The surface this nanobody covers is built mostly of β-strands, with loops and a little helix, and it mixes hydrophobic side chains with charged ones. It belongs to the target, a DUF3006 domain-containing protein from Bacillaceae.

Target sequence: MKGVLDRIEDGKYAVIIAEEVNKQFVILKDRLPNESQVSDWFDLQVEGDKIIDIQFDQLTTREKEAQIKNTRQRVQRKKTGSKFKRKK

Starting binder: QVQLVESGGGLVQAGGSLRLSCAASGFTGPIPYSYWYRQAPGKEREWVAAIETESGKTRYADSVKGRFTISRDNAKNTVYLQMNSLKPEDTAVYYCNVLSKIDDLNFLFYWGQGTQVTVSA

Predicted complex (target, then binder):
């Protein structure tokens, strides 16, 4: 199944979200392949609440990066107009 | 069976205090971290405090530093949130959250049911 690296908790724990089954998995970040980054996608083999195998999914990662880039560009133009330059 | 049982919520006047408890039972593995979160009506759930079980190291959201104290009784497997100098802005459902180790390489978050805290002006 497909999972995405959502975040690293406490510098140690990788939180991986599998939206297809509406579940999250938590593993030691050292199990992540190839210097993984937040928003990278993976092919997962799972048993219950455990990840038994995880492999980087380059094709899905590139597809999702392109989708995020296009959305971010549209949102950033609107936000630069006012919203995210609000008070700090 | 795994359970997190929260208690100690209620109605209190501004400036008052409450102590929340979260008793963990049925866990077969260690609990390296425990957390408190809260959710006010119409807002996203936000992190409040964290405690690391073995070290006792604590962390707090800026909005509660100096007023709230997270602690843990390892013998009772219970985490607490002492809330002092309460403000109306602290009104929310408070959730206990723990990270449980399920094997050498896998972990799982568990959430409590939530307890209502209401701070009147």
């Amino acid at each position: 199944m497909k999972g995405v690296l959502d975040r690293i908790e406490d510098g140690k724990y990788a939180v991986i979200i599998a939206e297809e089954v509406n579940k999250q998995f938590v593993i030691l970040k050292d199990r992540l392949p190839n210097e993984s980054q937040v928003s990278d996608w993976f092919d997962l083999q799972v048993e219950g609440d455990k990840i038994i195998d995880i492999q980087f999914d380059q094709l899905t990662t590139r597809e999702k990066e392109a989708q995020i880039k296009n959305t971010r560009q549209r949102v950033q133009r609107k936000k630069t107009g006012s919203k995210f330059k609000r008070k700090k | 069976q795994v359970q997190l049982v929260e208690s100690g919520g209620g109605l209190v006047q501004a400036g008052g205090s409450l102590r929340l408890s979260c008793a963990a039972s049925g866990f077969t593995g260690p609990i390296p971290y425990s957390y408190w979160y809260r959710q006010a009506p119409g807002k996203e759930r936000e992190w409040v405090a964290a405690i690391e079980t073995e070290s006792g190291k604590t962390r707090y959201a800026d909005s509660v530093k100096g007023r709230f104290t997270i602690s843990r009784d390892n013998a009772k497997n219970t985490v607490y949130l002492q809330m002092n100098s309460l403000k109306p802005e602290d009104t929310a459902v408070y959730y206990c959250n723990v990270l449980s180790k399920i094997d050498d390489l896998n972990f799982l978050f568990y959430w409590g049911q939530g307890t209502q805290v209401t701070v009147s002006a």

Every structure and every effect on binding here is computed, and none is measured. Numbering runs sequentially along each chain, without an antibody scheme. All substitutions are in the binder, and each mutant is compared with the parent, the best design so far.

## Mutant 1: D104K

Quick check on D104K: gain, loss, or wash?

Prediction: Loss. The substitution reverses a charge in CDR3. Neither the starting binder nor the mutant docks reliably, so no contact explains the result.

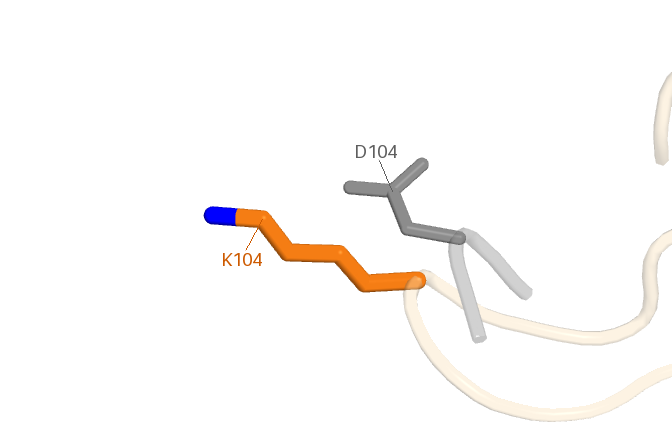
D104K, with no target residue near enough to draw; close-ups show old side chains in gray, new ones in orange and target residues in blue. In every panel, a dashed line is a polar contact in that particular model; the text counts only contacts that most of the models share.

## Mutant 2: R59K

Does R59K undermine the parent's prospects against the target?

Prediction: Yes, it undermines them. Lysine keeps this CDR2 position positive but offers fewer hydrogen-bond donors. With placement still uncertain, the cause is unknown.

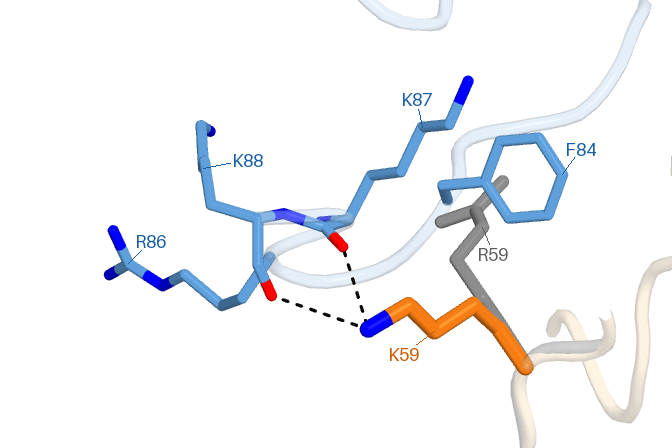
R59K near target F84, R86, K87 and K88, with the old binder laid onto the new pose.

## Mutant 3: N106S, F107L, L108M

Is the set N106S, F107L and L108M affinity-enhancing, affinity-reducing, or affinity-neutral?

Prediction: Affinity-reducing. This stretch of CDR3 gives up an amide and an aromatic ring and gains a flexible methionine. No dependable pose emerges, and the three effects cannot be separated.

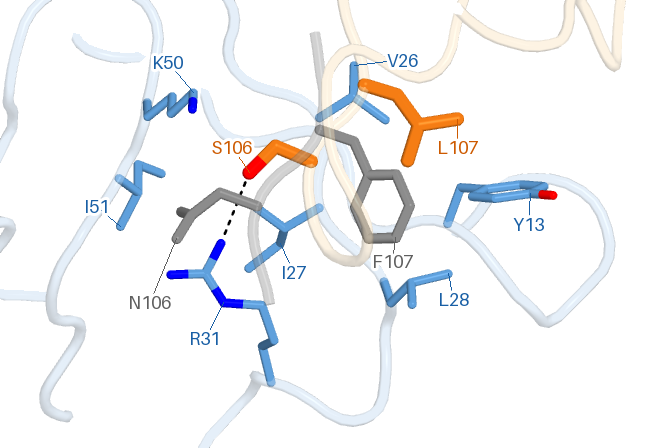
F107L and N106S with target residues including Y13, V26, R31 and I51.

## Mutant 4: L99I

Does L99I weaken or strengthen association with the target?

Prediction: Weakens it. Isoleucine moves the branch of this CDR3 side chain next to the backbone. Shape may therefore matter, though there is no trustworthy complex to check.

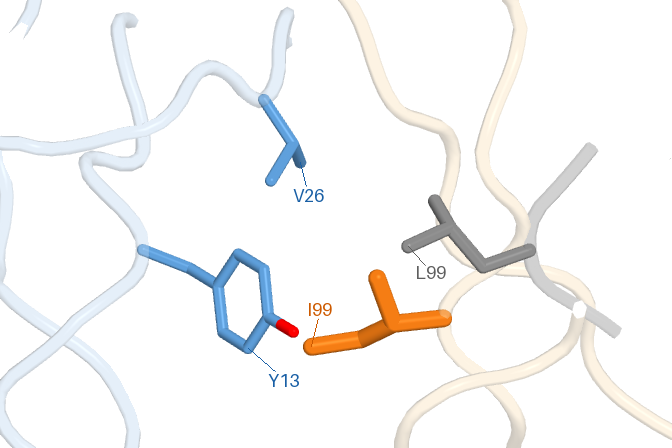
L99I with target Y13 and V26.

## Mutant 5: D104N, N106R, F107Y

Taking D104N, N106R and F107Y together: gain, loss, or wash?

Prediction: Loss. CDR3 becomes more positive and its ring gains a hydroxyl. The binder still finds no settled position, and no single substitution can be blamed.

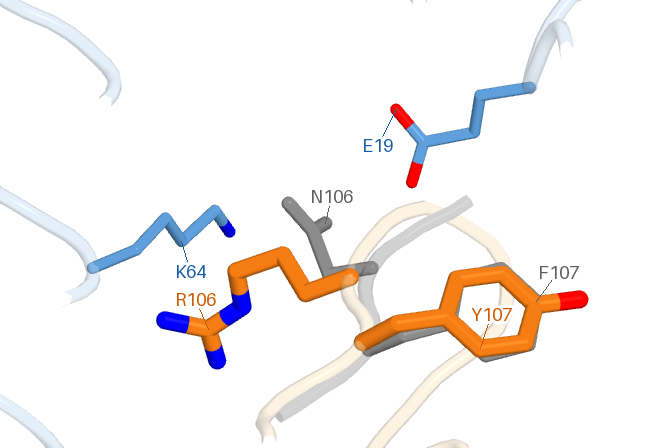
F107Y and N106R near target E19 and K64, with the old binder laid onto the new pose.

## Mutant 6: I102V

Does I102V set the parent back?

Prediction: Yes, it does. Valine trims one carbon from this CDR3 side chain, but docking is too uncertain to say why that costs anything. The starting binder remains the parent.

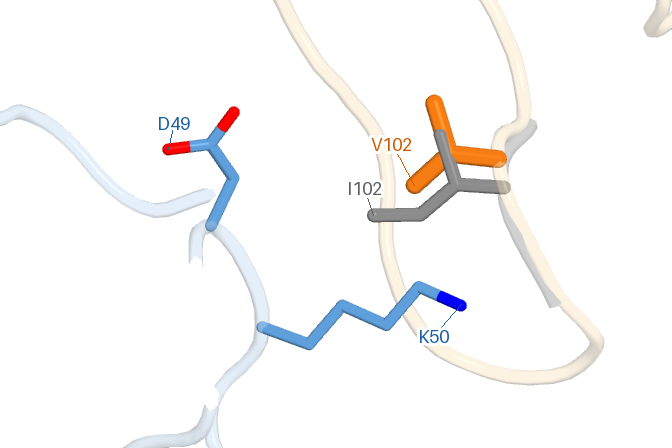
I102V with target D49 and K50.

## Mutant 7: P32V

Categorise P32V: affinity-enhancing, affinity-reducing, or affinity-neutral.

Prediction: Strongly affinity-enhancing. The previously unplaced binder now has a credible pose, with V32 in CDR1 resting against target Y13. Valine suits an aromatic neighbour, and removing proline may also free the loop to adopt a better shape. P32V is carried forward.

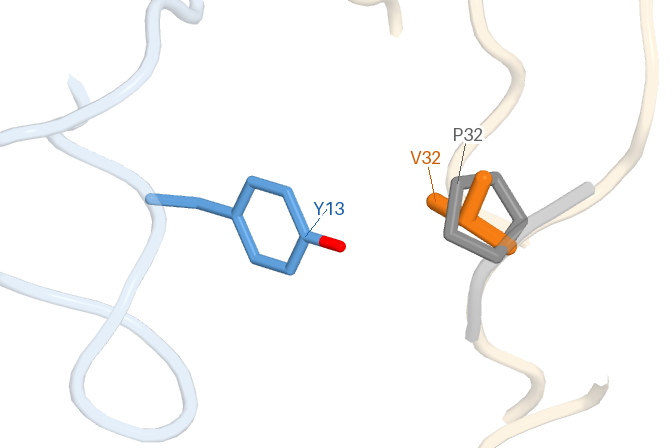
P32V with target Y13, the old binder laid onto the new pose.

## Mutant 8: L105D, N106F, L108V

Do L105D, N106F and L108V weaken or strengthen the association?

Prediction: They weaken it greatly. In the parent, L105 lies against target R31 and bonds to it through the backbone, while N106 hydrogen-bonds to R31 and the backbone of target I51. D105 gains a salt bridge to R31 and a backbone bond to target L28, but F106 replaces asparagine's hydrogen bonds with packing alone. V108 keeps leucine's contact with target D49.

Binder V32 and I102 also lose touch with target Y13 and K50, respectively. The blame cannot be divided, but a new salt bridge does not guarantee a better design.

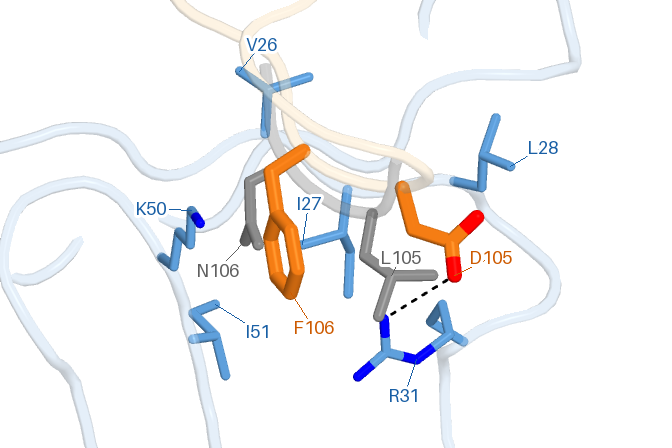
N106F and L105D with target residues including L28, R31, K50 and I51.

## Mutant 9: Y33F

Quick check on Y33F: gain, loss, or wash?

Prediction: Loss. Both rings sit against target D10 and Y13, so the contacts offer no explanation. The hydroxyl of this CDR1 tyrosine may suit the polar surroundings.

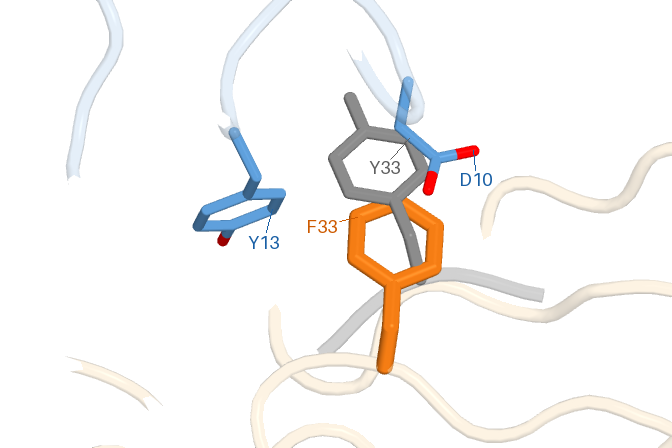
Y33F with target D10 and Y13.

## Mutant 10: F109H

Does F109H undermine what the parent already does well?

Prediction: No, it keeps pace. F109 in CDR3 touches target E9 and V26. Histidine adds a hydrogen bond to E9 but leaves V26, and binder V32 loses target Y13. These changes seem to cancel, and the parent stays.

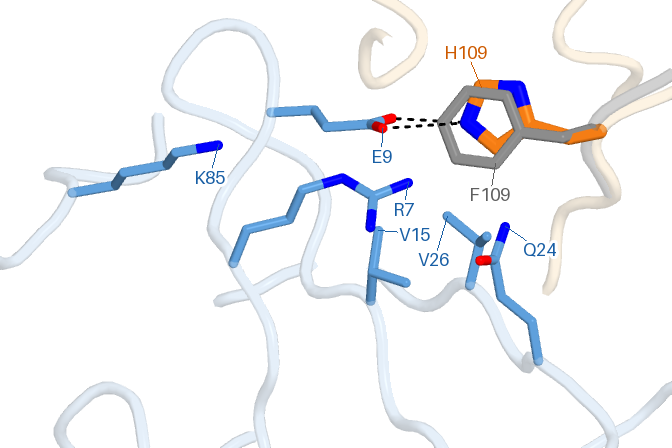
F109H with target residues including R7, E9 and V26.

## Mutant 11: L99Y

Is L99Y affinity-enhancing, affinity-reducing, or affinity-neutral?

Prediction: Sharply affinity-reducing. L99 nestles against target Y13 and V26, whereas the tyrosine mutant has no reliable pose. Since isoleucine also fared worse, this hydrophobic spot probably favors leucine's particular size and shape.

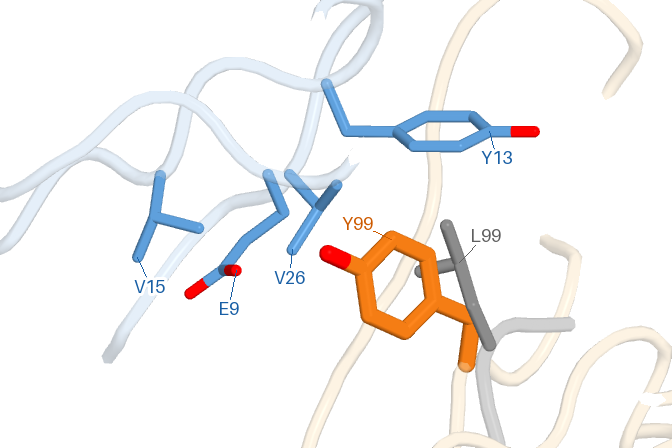
L99Y with target E9, Y13, V15 and V26.

## Mutant 12: Y33R, D103W, N106R

Do Y33R, D103W and N106R tighten or loosen the binder's hold?

Prediction: They loosen it severely. The model no longer places the binder with confidence. The substitutions remove the ring against target D10 and Y13, the D103 salt bridge to target K50, and the amide that bonds to target R31 and I51. Arginine at 106 might also be repelled by K50 and R31, but no effect is isolated.

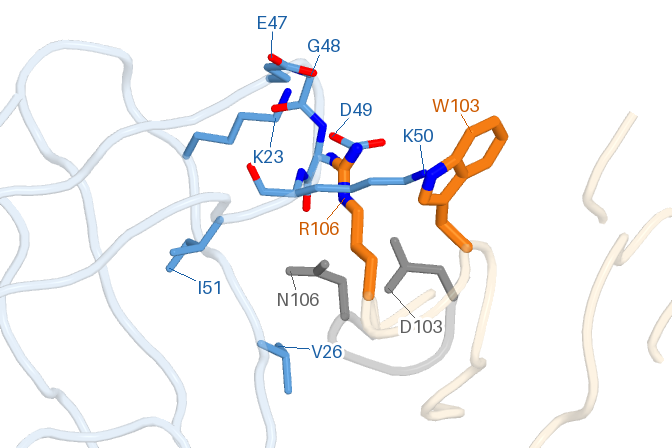
N106R and D103W with target residues including D49, K50 and I51, the mutant laid onto the earlier design's pose.

## Mutant 13: L105W

What about L105W: gain, loss, or wash?

Prediction: Gain. Leucine reached only target R31. Tryptophan spreads across target I27, L28, R31, I51, I52 and I54, and forms a backbone hydrogen bond with L28 in place of the one to R31. The pose shifts, costing binder N106 its bond to R31 and binder F109 its contact with target E9. Covering this largely hydrophobic patch probably outweighs those losses, and L105W joins the parent.

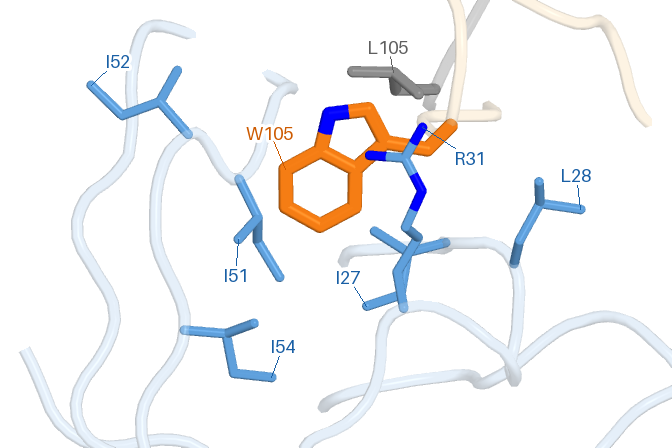
L105W with target I27, L28, R31, I51, I52 and I54.

## Mutant 14: A50P, L99Y, N106Y

Do A50P, L99Y and N106Y undermine the parent's strengths?

Prediction: Yes, severely. The pose becomes unreliable. Binder A50 in CDR2 had no steady contact, though proline could distort its backbone. N106Y replaces the residue that touches target K50 and bonds to target I51. L99Y was very costly alone and may be enough to explain the result.

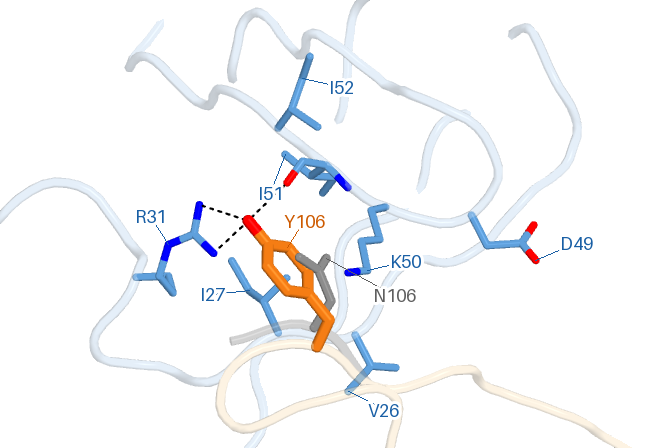
N106Y with target residues including I27, R31, K50 and I51.

## Mutant 15: F109H

On the parent carrying W105, is F109H affinity-enhancing, affinity-reducing, or affinity-neutral?

Prediction: Affinity-neutral. Packing against target V26 is exchanged for a hydrogen bond to target E9, apparently an even trade. The parent is unchanged.

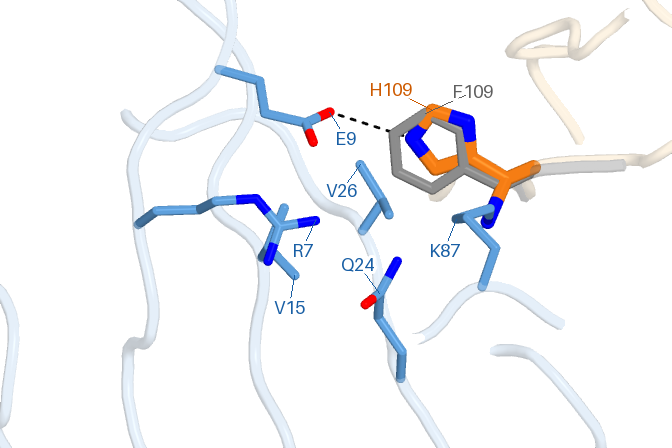
F109H with target residues including E9, V15 and V26.

## Mutant 16: S55T, L108I, F109H

Do S55T, L108I and F109H weaken or strengthen the association?

Prediction: They strengthen it. Position 55 in CDR2 has no steady contact before or after, and I108 meets target D49 as leucine did. H109 again trades target V26 for a bond to target E9, while binder D103 loses its packing against target K50.

F109H alone was neutral, so the gain probably needs one or both of the other substitutions, although the contacts do not show how. All three are carried forward.

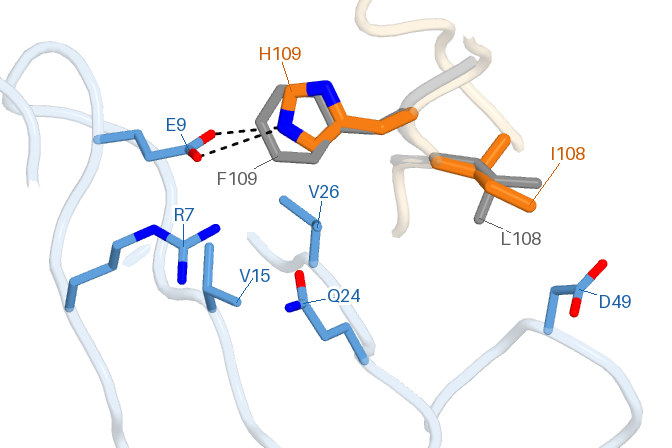
F109H and L108I with target residues including E9, V26 and D49.

## Mutant 17: S34A, I102V, D104E

Taking S34A, I102V and D104E together: gain, loss, or wash?

Prediction: Loss. Position 34 in CDR1 makes no lasting contact, and either acid at 104 only grazes target L28 and R31. I102 spans target D49 and K50, but valine reaches only K50. That shorter reach is a plausible cause, since I102V alone also hurt the starting binder, but this mutant does not isolate it.

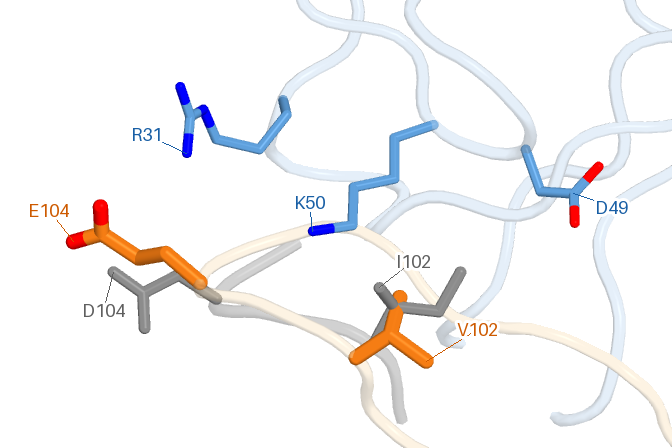
I102V and D104E with target R31, D49 and K50.

## Mutant 18: F107V

Does F107V undermine what the parent already does well?

Prediction: Yes, heavily. F107 covers target Y13, V26, I27 and L28. Valine keeps the first two and the backbone hydrogen bond to V26, but loses I27 and L28. Binder L99 also loses V26, and binder I102 loses target D49. The ring appears both to fill this surface and to support neighbouring contacts, so F107 stays.

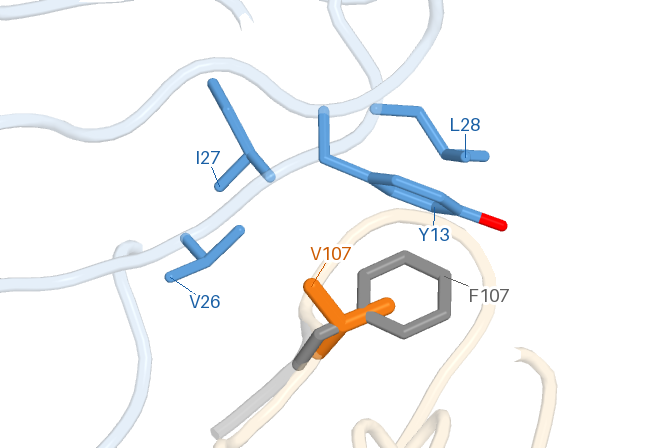
F107V with target Y13, V26, I27 and L28.

## What this target wants

The best design overall is mutant 16, which carries P32V, S55T, L105W, L108I and F109H. It has a confidently modelled interface and is predicted to bind far better than the start.

Final binder: QVQLVESGGGLVQAGGSLRLSCAASGFTGPIVYSYWYRQAPGKEREWVAAIETETGKTRYADSVKGRFTISRDNAKNTVYLQMNSLKPEDTAVYYCNVLSKIDDWNFIHYWGQGTQVTVSA

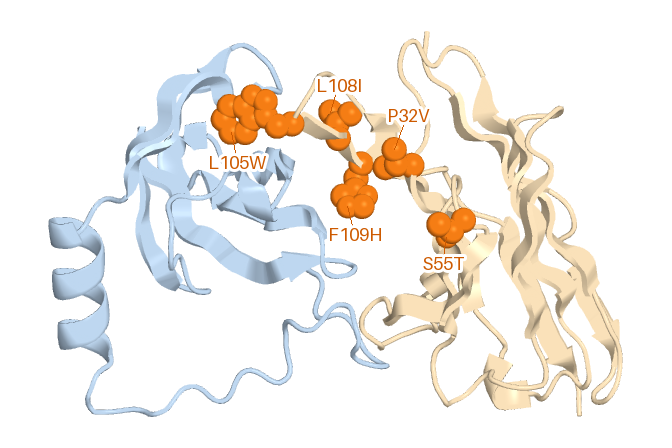
The final complex, with the target in pale blue, the binder in pale orange and side chains that differ from the start as orange spheres.

The predictions favor a hydrophobic core supplied by CDR3: tryptophan at 105 over the patch around target I27 and I51, phenylalanine at 107 across target Y13 and V26 to L28, and leucine at 99 against Y13 and V26. Backbone bonds from binder 105 and 107 to target L28 and V26 align the loop with the target's strand. Isoleucines at 102 and 108 rest by target D49.

Polar contacts surround this core. Binder N106 bonds to the backbone of target I51, and binder Y33 and Y35 meet target D10. Binder E52, R59 and D103 form salt bridges with target K12, D10 and K50, respectively. Position 109 accepts histidine or phenylalanine. Valine is strongly favored over proline at 32, perhaps for loop shape, since it makes no steady contact in the final model.

The predictions argue against shrinking binder 102 or 107, reshaping or enlarging 99, removing the hydroxyl at 33, and placing lysine at 59 or 104. Every mutant that replaced N106 also fared worse, though always with other substitutions present.